# Designing a nanobody against a LytTR family protein

A phenylalanine closes the target chain, placing an aromatic ring at the very end of a short helix. The target was a LytTR family DNA-binding domain-containing protein from Bacillaceae, possibly just one domain of it, and the binder was a nanobody. All structures and binding effects here were computed, and only experiments could confirm them.

Target sequence: ATIPSMSGHRGATALKTKSLQKDDIFVERTGRSTTIVTTTGDIQTYQTLNELKGDLAEKDFIRSHRSFIINIHYIKNFSAYAKNSFIVSFEGTDKKAMMTKQQLEYFKKYYF

Starting nanobody: EVQLVESGGGLVQAGGSLRLSCVASGITSSGKFAAWYRQPPGNERDWVATILRGRTFYADSVKGRFTVSRDNAKNTLYLQMNSLEPEDTATYYCWDLFDEIWGQGTLVTVSS

A model of the two together, with the target as the first chain:
Amino acid sequence: ATIPSMSGHRGATALKTKSLQKDDIFVERTGRSTTIVTTTGDIQTYQTLNELKGDLAEKDFIRSHRSFIINIHYIKNFSAYAKNSFIVSFEGTDKKAMMTKQQLEYFKKYYF
Amino acid sequence: EVQLVESGGGLVQAGGSLRLSCVASGITSSGKFAAWYRQPPGNERDWVATILRGRTFYADSVKGRFTVSRDNAKNTLYLQMNSLEPEDTATYYCWDLFDEIWGQGTLVTVSS
Repeated sequence: ATIPSMSGHRGATALKTKSLQKDDIFVERTGRSTTIVTTTGDIQTYQTLNELKGDLAEKDFIRSHRSFIINIHYIKNFSAYAKNSFIVSFEGTDKKAMMTKQQLEYFKKYYF
Repeated sequence: EVQLVESGGGLVQAGGSLRLSCVASGITSSGKFAAWYRQPPGNERDWVATILRGRTFYADSVKGRFTVSRDNAKNTLYLQMNSLEPEDTATYYCWDLFDEIWGQGTLVTVSS
């Protein structure tokens, strides 16, 4: 058939494969989708947070929460959210991420 | 024992300037991540400004009018407040990420 299988065109999903860049602000995993929030707009990918994190310069990004990776260079402030978690605000977007208390202690220890 | 002590508050007319100080006593904190918050009468505590590894960030309402800075030799955090407006009336608190402590606050009253 003329379009019996588009299996050879899975490149569109694979073309969403992205290495994190200096202008990526944070990453959020929601279900099976991953949103990379950037200074110029959002990018969607099916990559997991582990896949994205595994190729990073570790000094720029921290796995702040099971659903988030954040770029430390864009952090503007932390706000207490619950006993063991914080809301993280950023330069370049009004969107927020989360950081666990445990990861905040790691951030305090290794990034200062 | 660790304490943060704010000073420099007072009564000032609209359009005036004040410089707030926050001195850490009994602290080994670097002050590399410190912030100013304010609590207007009858309202919640709002973020004002952050200093993070030498970078500074401001709430939109104070950007261009307030400047946060730090004198590491004196272990003192400053907030220079210019072009003060009645809406800036609040008790101002400093906060230090590393010890997760607040100062006692200093009252700023801006009259019209």

Numbering runs sequentially along each chain rather than following an antibody scheme. In the starting model, residues from all three of the binder's CDR loops gathered around that terminal phenylalanine, target F112, while its framework lay against the strand formed by target K76, N77 and F78. Every replacement was made in the binder, and each mutant was compared with the parent, meaning the best design so far.

## E100D

Binder E100, in CDR3, formed salt bridges with target K101 and K108 but also sat near the like charge of target E105. Shortening it to aspartate left the ranking about the same, and the parent was kept.

D100 held no lasting contact with the target. The salt bridges may have been worth little, as is common for exposed pairs, or relief from E105 may have offset their loss.

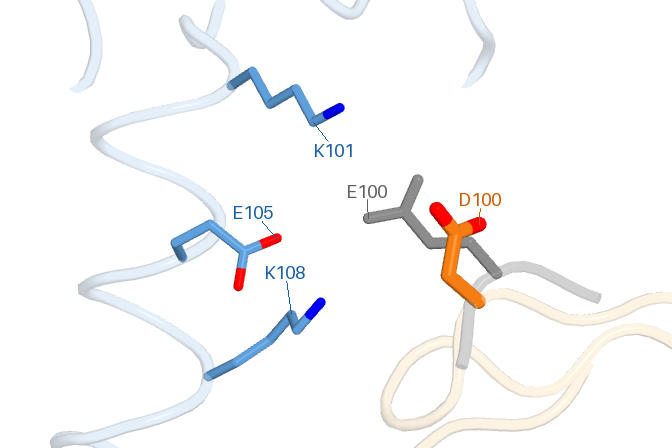
E100D near target K101, E105 and K108, with the old side chain gray, the new one orange and target residues blue. Each close-up shows one of several predicted models, with close polar atoms joined by dashes; the description keeps to bonds found in a majority of the models.

## T50I and F57P

In CDR2, T50 hydrogen-bonded to target N77, and F57 rested against target K76 and E91. With isoleucine and proline in their places, the mutant ranked worse and was dropped.

It could not be placed reliably on the target. Isoleucine lacks threonine's hydroxyl, and proline removes an aromatic ring while constraining the backbone, so either replacement could have been responsible.

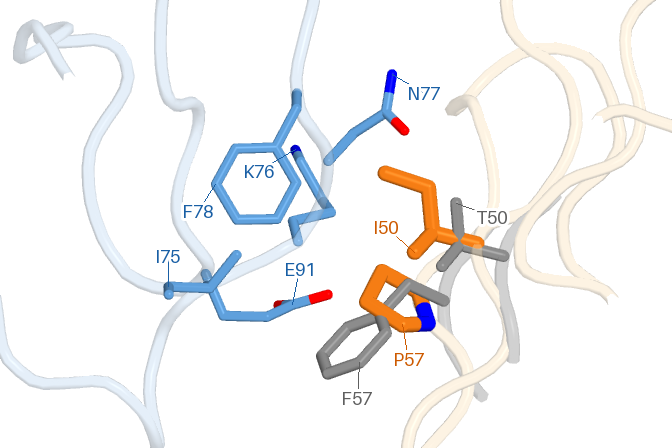
F57P and T50I, laid onto the parent's pose, near target K76, N77 and E91.

## K32L, F33L and R53G

Binder K32 and F33 in CDR1 and R53 in CDR2 all touched target F112, and F33 also reached target F78. Together, these replacements were predicted to weaken binding, so the parent stayed.

The binding mode became uncertain. Altering so much of the surface around F112 may have loosened the fit, although the individual effects could not be separated.

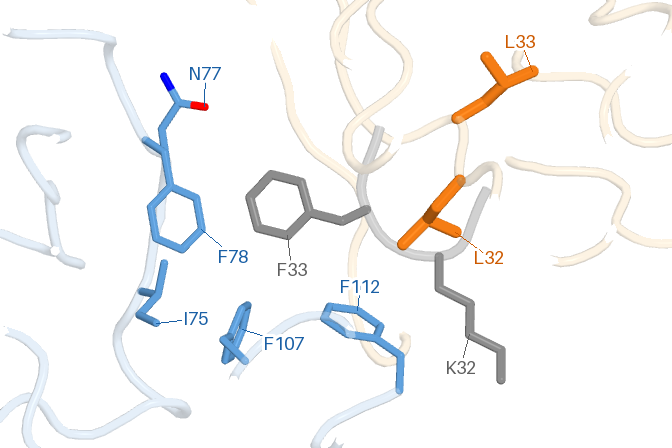
F33L and K32L, laid onto the parent's pose, near target F78 and F112.

## R55P and F57Y

R55, in CDR2, donated a hydrogen bond to the backbone of target H73, while F57 lay against target K76 and E91. Predicted affinity was lower for this mutant, which was set aside.

Again, no trustworthy arrangement emerged. Proline cannot supply arginine's hydrogen bond and may have distorted the loop, but the added hydroxyl at 57 was not tested alone.

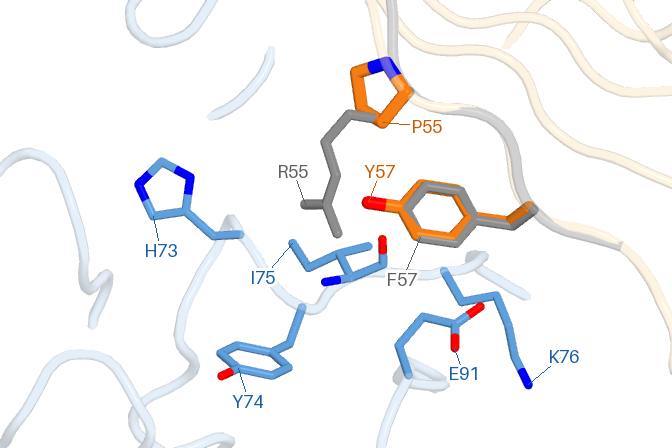
F57Y and R55P, laid onto the parent's pose, near target H73, K76 and E91.

## L97N

L97, in CDR3, nestled against L104 and K108 of the target's last helix, and its backbone hydrogen-bonded to K108. The asparagine mutant ranked worse and was not kept.

Its position on the target was poorly defined. Asparagine is close to leucine in size but polar, which suggests that this spot needed a hydrophobic side chain.

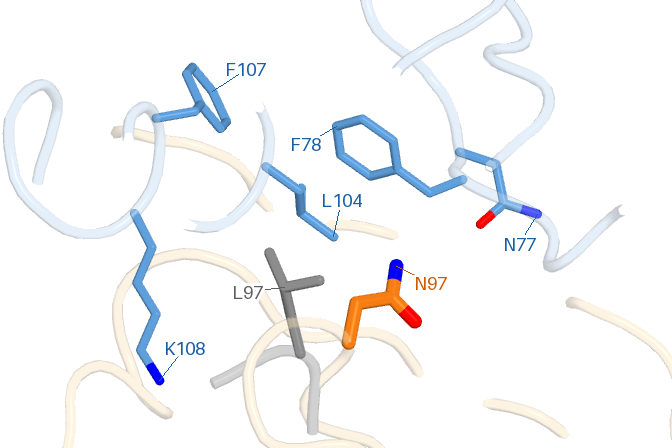
L97N near target F78, L104 and K108.

## L52F and R55N

In CDR2, L52 touched target I75 and F112, and R55 bonded to the backbone of target H73. The pair of replacements was predicted to strengthen binding, and this mutant became the parent.

F52 reached target I72, F107 and F112, whereas N55 only grazed H73. Binder F33, T50 and F57 gained contacts with target I75, K76 and Y74, respectively. Binder Y37 and T50 lost hydrogen bonds to the target strand, and R53 left F112. The larger ring plausibly filled a hydrophobic recess more fully, though this comparison alone could not divide the credit.

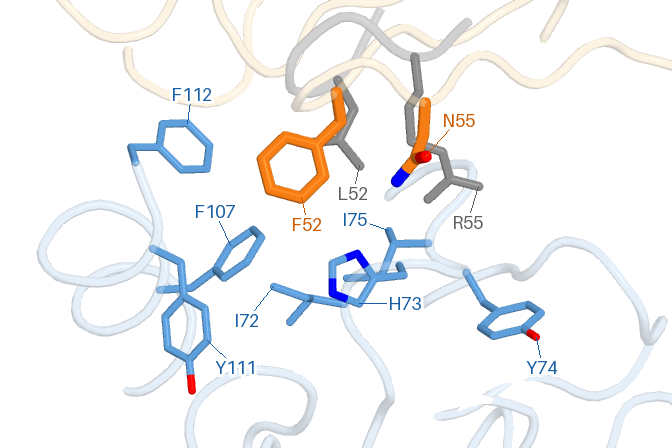
L52F and R55N near target I72, H73, I75, F107 and F112.

## F33W

F33 now lay among target I75, F78 and F112. Enlarging it to tryptophan made no appreciable difference to predicted affinity, so phenylalanine remained.

W33 hydrogen-bonded to the backbone of I75 and touched F78, F107 and F112. However, binder F52 lost F107 and F112, and R53 lost a hydrogen bond to the backbone of target Y111. The two large rings may have competed for the same space, cancelling any gain.

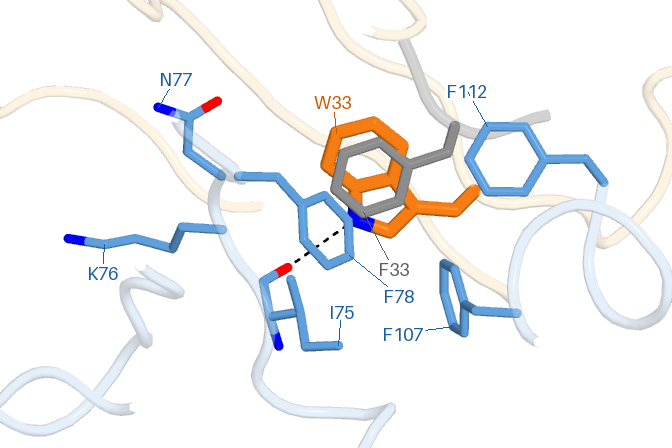
F33W near target I75, F78, F107 and F112.

## F52L

This replacement returned F52, which contacted target I72, F107 and F112, to leucine while keeping N55. The mutant ranked far worse and was discarded.

L52 fell back to target I75 and F112, and binder F33, F57 and W95 lost their respective contacts with target I75, Y74 and F78. With N55 present, phenylalanine was therefore strongly favored over leucine, perhaps because its reach toward I72 steadied the surrounding interface.

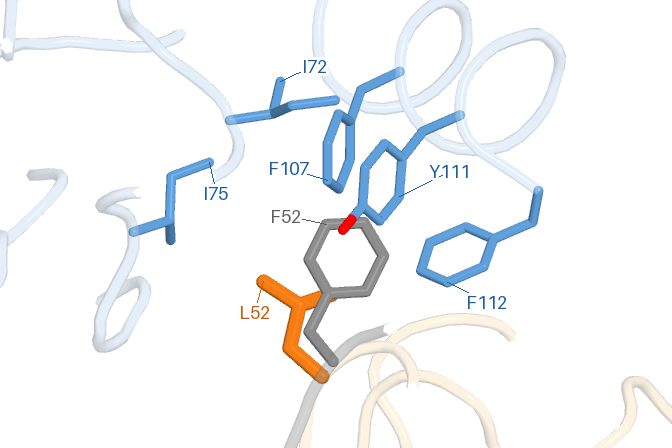
F52L near target I72, I75, F107 and F112.

## L97D

In this parent, L97 was surrounded by target F78, L104, F107 and F112. Aspartate was predicted to weaken binding greatly, and leucine stayed.

The complex could not be modelled with confidence. Burying a carboxylate among hydrophobic side chains costs it its water without offering a partner, a reading consistent with the asparagine result.

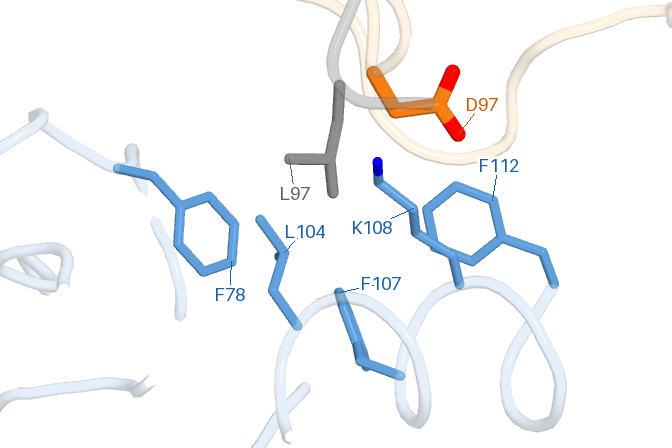
L97D, laid onto the parent's pose, near target F78, L104, F107 and F112.

## F33M

Methionine replaced the ring of F33, which sat against target I75, F78 and F112. Predicted affinity was much lower, so the parent was retained.

M33 touched target N77 and F78 but missed I75 and F112, and binder R53, F57 and W95 also lost contacts. Hydrophobicity alone seemed insufficient here: a broad, flat ring probably spanned these target residues better than a flexible chain could.

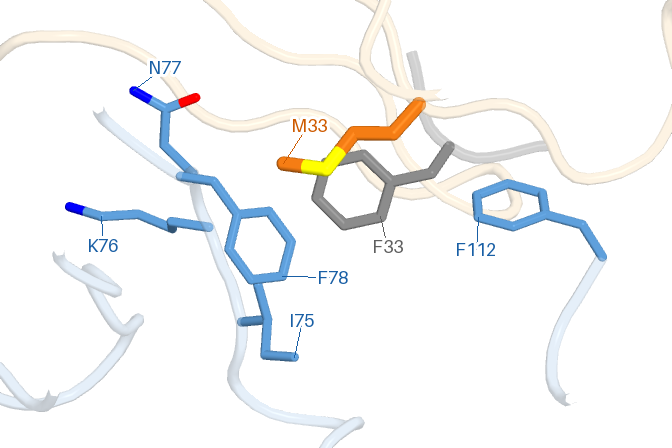
F33M near target I75, N77, F78 and F112.

## F52L, R53G and N55R

Along CDR2, F52 contacted target I72, F107 and F112, R53 bonded to the backbone of target Y111, and N55 brushed target H73. The triple mutant ranked far worse and went no further.

L52 and G53 made only marginal contact with F107 and F112, respectively. R55 lay against H73 and bonded to the backbones of I72 and H73, but this evidently did not compensate. Since F52L alone had been very costly, it could explain much of the decline, leaving the other effects unresolved.

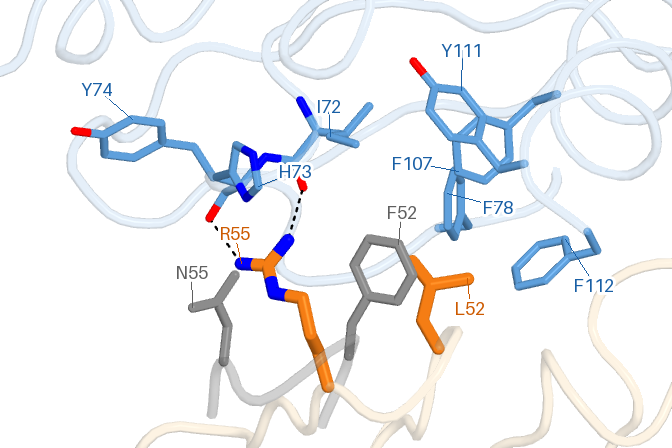
F52L and N55R near target I72, H73, F107 and F112.

## F33Y

Tyrosine added a hydroxyl to F33, the ring touching target I75, F78 and F112. This was predicted to weaken binding, and the parent stood.

Y33 kept F78 and F112 and hydrogen-bonded to target N77 and the F78 backbone, but lost I75. Binder R53, F57 and W95 lost the same contacts as with methionine. Satisfying the hydroxyl may have drawn the ring out of position, a reminder that new hydrogen bonds need not bring a net gain.

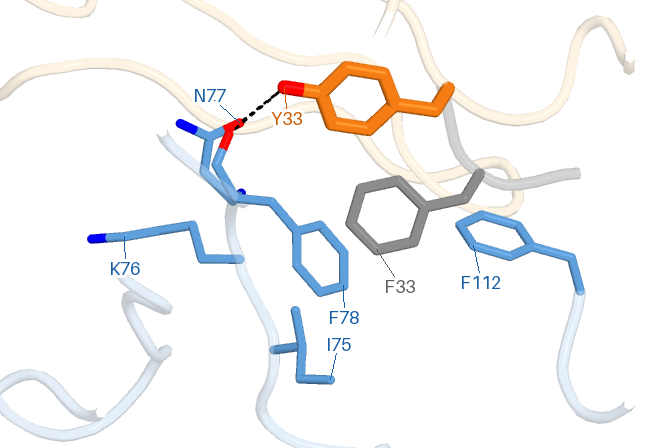
F33Y near target I75, N77, F78 and F112.

## F52N

A small polar amide replaced F52 and its contacts with target I72, F107 and F112. The mutant ranked better and became the new parent.

N52 hydrogen-bonded to the backbones of target I72 and I75. Binder R53 now leaned on I72, and N55 bonded to the backbone of target H73. The recess evidently offered polar backbone groups as well as hydrophobic surface. Phenylalanine could use that surface, but asparagine apparently had the length and geometry to pair with the backbone, which leucine's side chain cannot do.

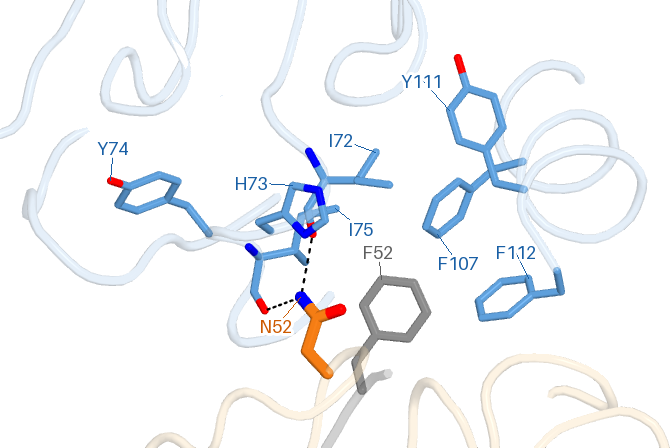
F52N near target I72, H73 and I75.

## F33W, N55D and F98V

F33 touched target I75, F78 and F112, N55 bonded to the backbone of target H73, and the backbone of F98, in CDR3, bonded to target K108. Predicted affinity was higher with these replacements, and all were carried forward.

W33 hydrogen-bonded to the I75 backbone, lay against I75, K76, F78 and F112, and paired backbone to backbone with F112. D55 scarcely reached H73, V98 had no persistent contact, and binder E100 lost both its salt bridge to K108 and its proximity to target E105. CDR1 engaged the last helix instead: T28 and S30 bonded to K108, and S30 touched target Y110.

The smaller N52 may have left room for tryptophan that F52 had not. Still, no replacement was tested alone in this parent, so the gain belonged to the set.

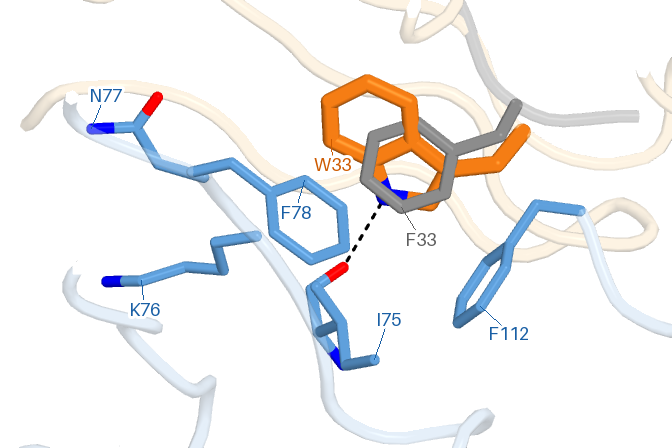
F33W near target I75, K76, F78 and F112.

## N52R

Arginine replaced N52, which bonded to the backbones of target I72 and I75. The mutant ranked worse, and asparagine was kept.

R52 bonded to the backbones of I72, H73 and I75, but the nanobody shifted on the target. Binder W33 and L97 gained contact with target F107, while T28 and S30 lost their hold on K108 and Y110. The longer side chain probably reached its partners at the expense of the CDR1 fit.

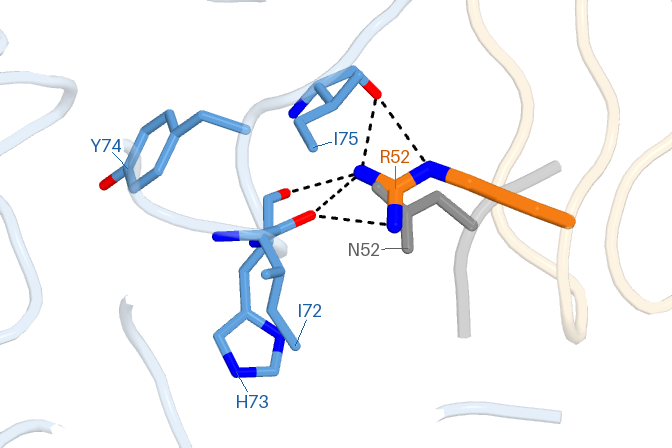
N52R near target I72, H73 and I75.

## N52L

Leucine replaced N52 and its hydrogen bonds to the backbones of target I72 and I75. Predicted affinity was far lower, and the parent was unchanged.

No dependable binding mode was found. Because the side chains are similar in size, the loss of the amide's hydrogen bonds was the likeliest cause.

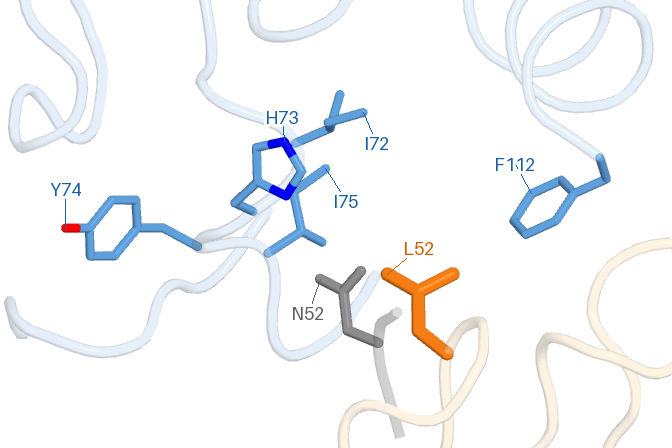
N52L near target I72, I75 and F112.

## The final design and the target's preferences

The best design carried F33W, F52N (originally L52), N55D (originally R55) and F98V. It ranked far better than the start, although its predicted interface was only moderately confident.

Final nanobody: EVQLVESGGGLVQAGGSLRLSCVASGITSSGKWAAWYRQPPGNERDWVATINRGDTFYADSVKGRFTVSRDNAKNTLYLQMNSLEPEDTATYYCWDLVDEIWGQGTLVTVSS

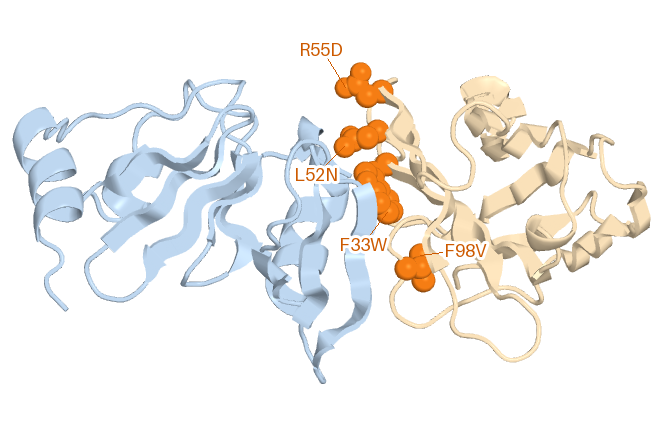
The final complex, with the target pale blue, the binder pale orange and side chains that differ from the start as orange spheres.

The predictions favored an aromatic ring at binder position 33, spanning target I75, F78 and F112: phenylalanine, or tryptophan in the final combination. At 52 they favored asparagine, paired with the backbone of target I72 and I75, with phenylalanine preferred to leucine as an alternative. At 97 they favored keeping a hydrophobic leucine beside target F78.

Around this core, the final model had CDR1 bonding to target K108 and the F112 backbone, R53 reaching target I72 and Y111, and Y37, W47, T50 and F57 lining target K76 and N77 between them. These supporting positions were never tested singly, while the salt bridges of binder E100 appeared dispensable.

The predictions argued against methionine or tyrosine at 33, leucine or arginine at 52, and asparagine or aspartate at 97. They also disfavored both mutants with proline in CDR2, though each carried another replacement. Overall, they favored covering the target's hydrophobic cluster while reaching its exposed backbone with a short polar side chain.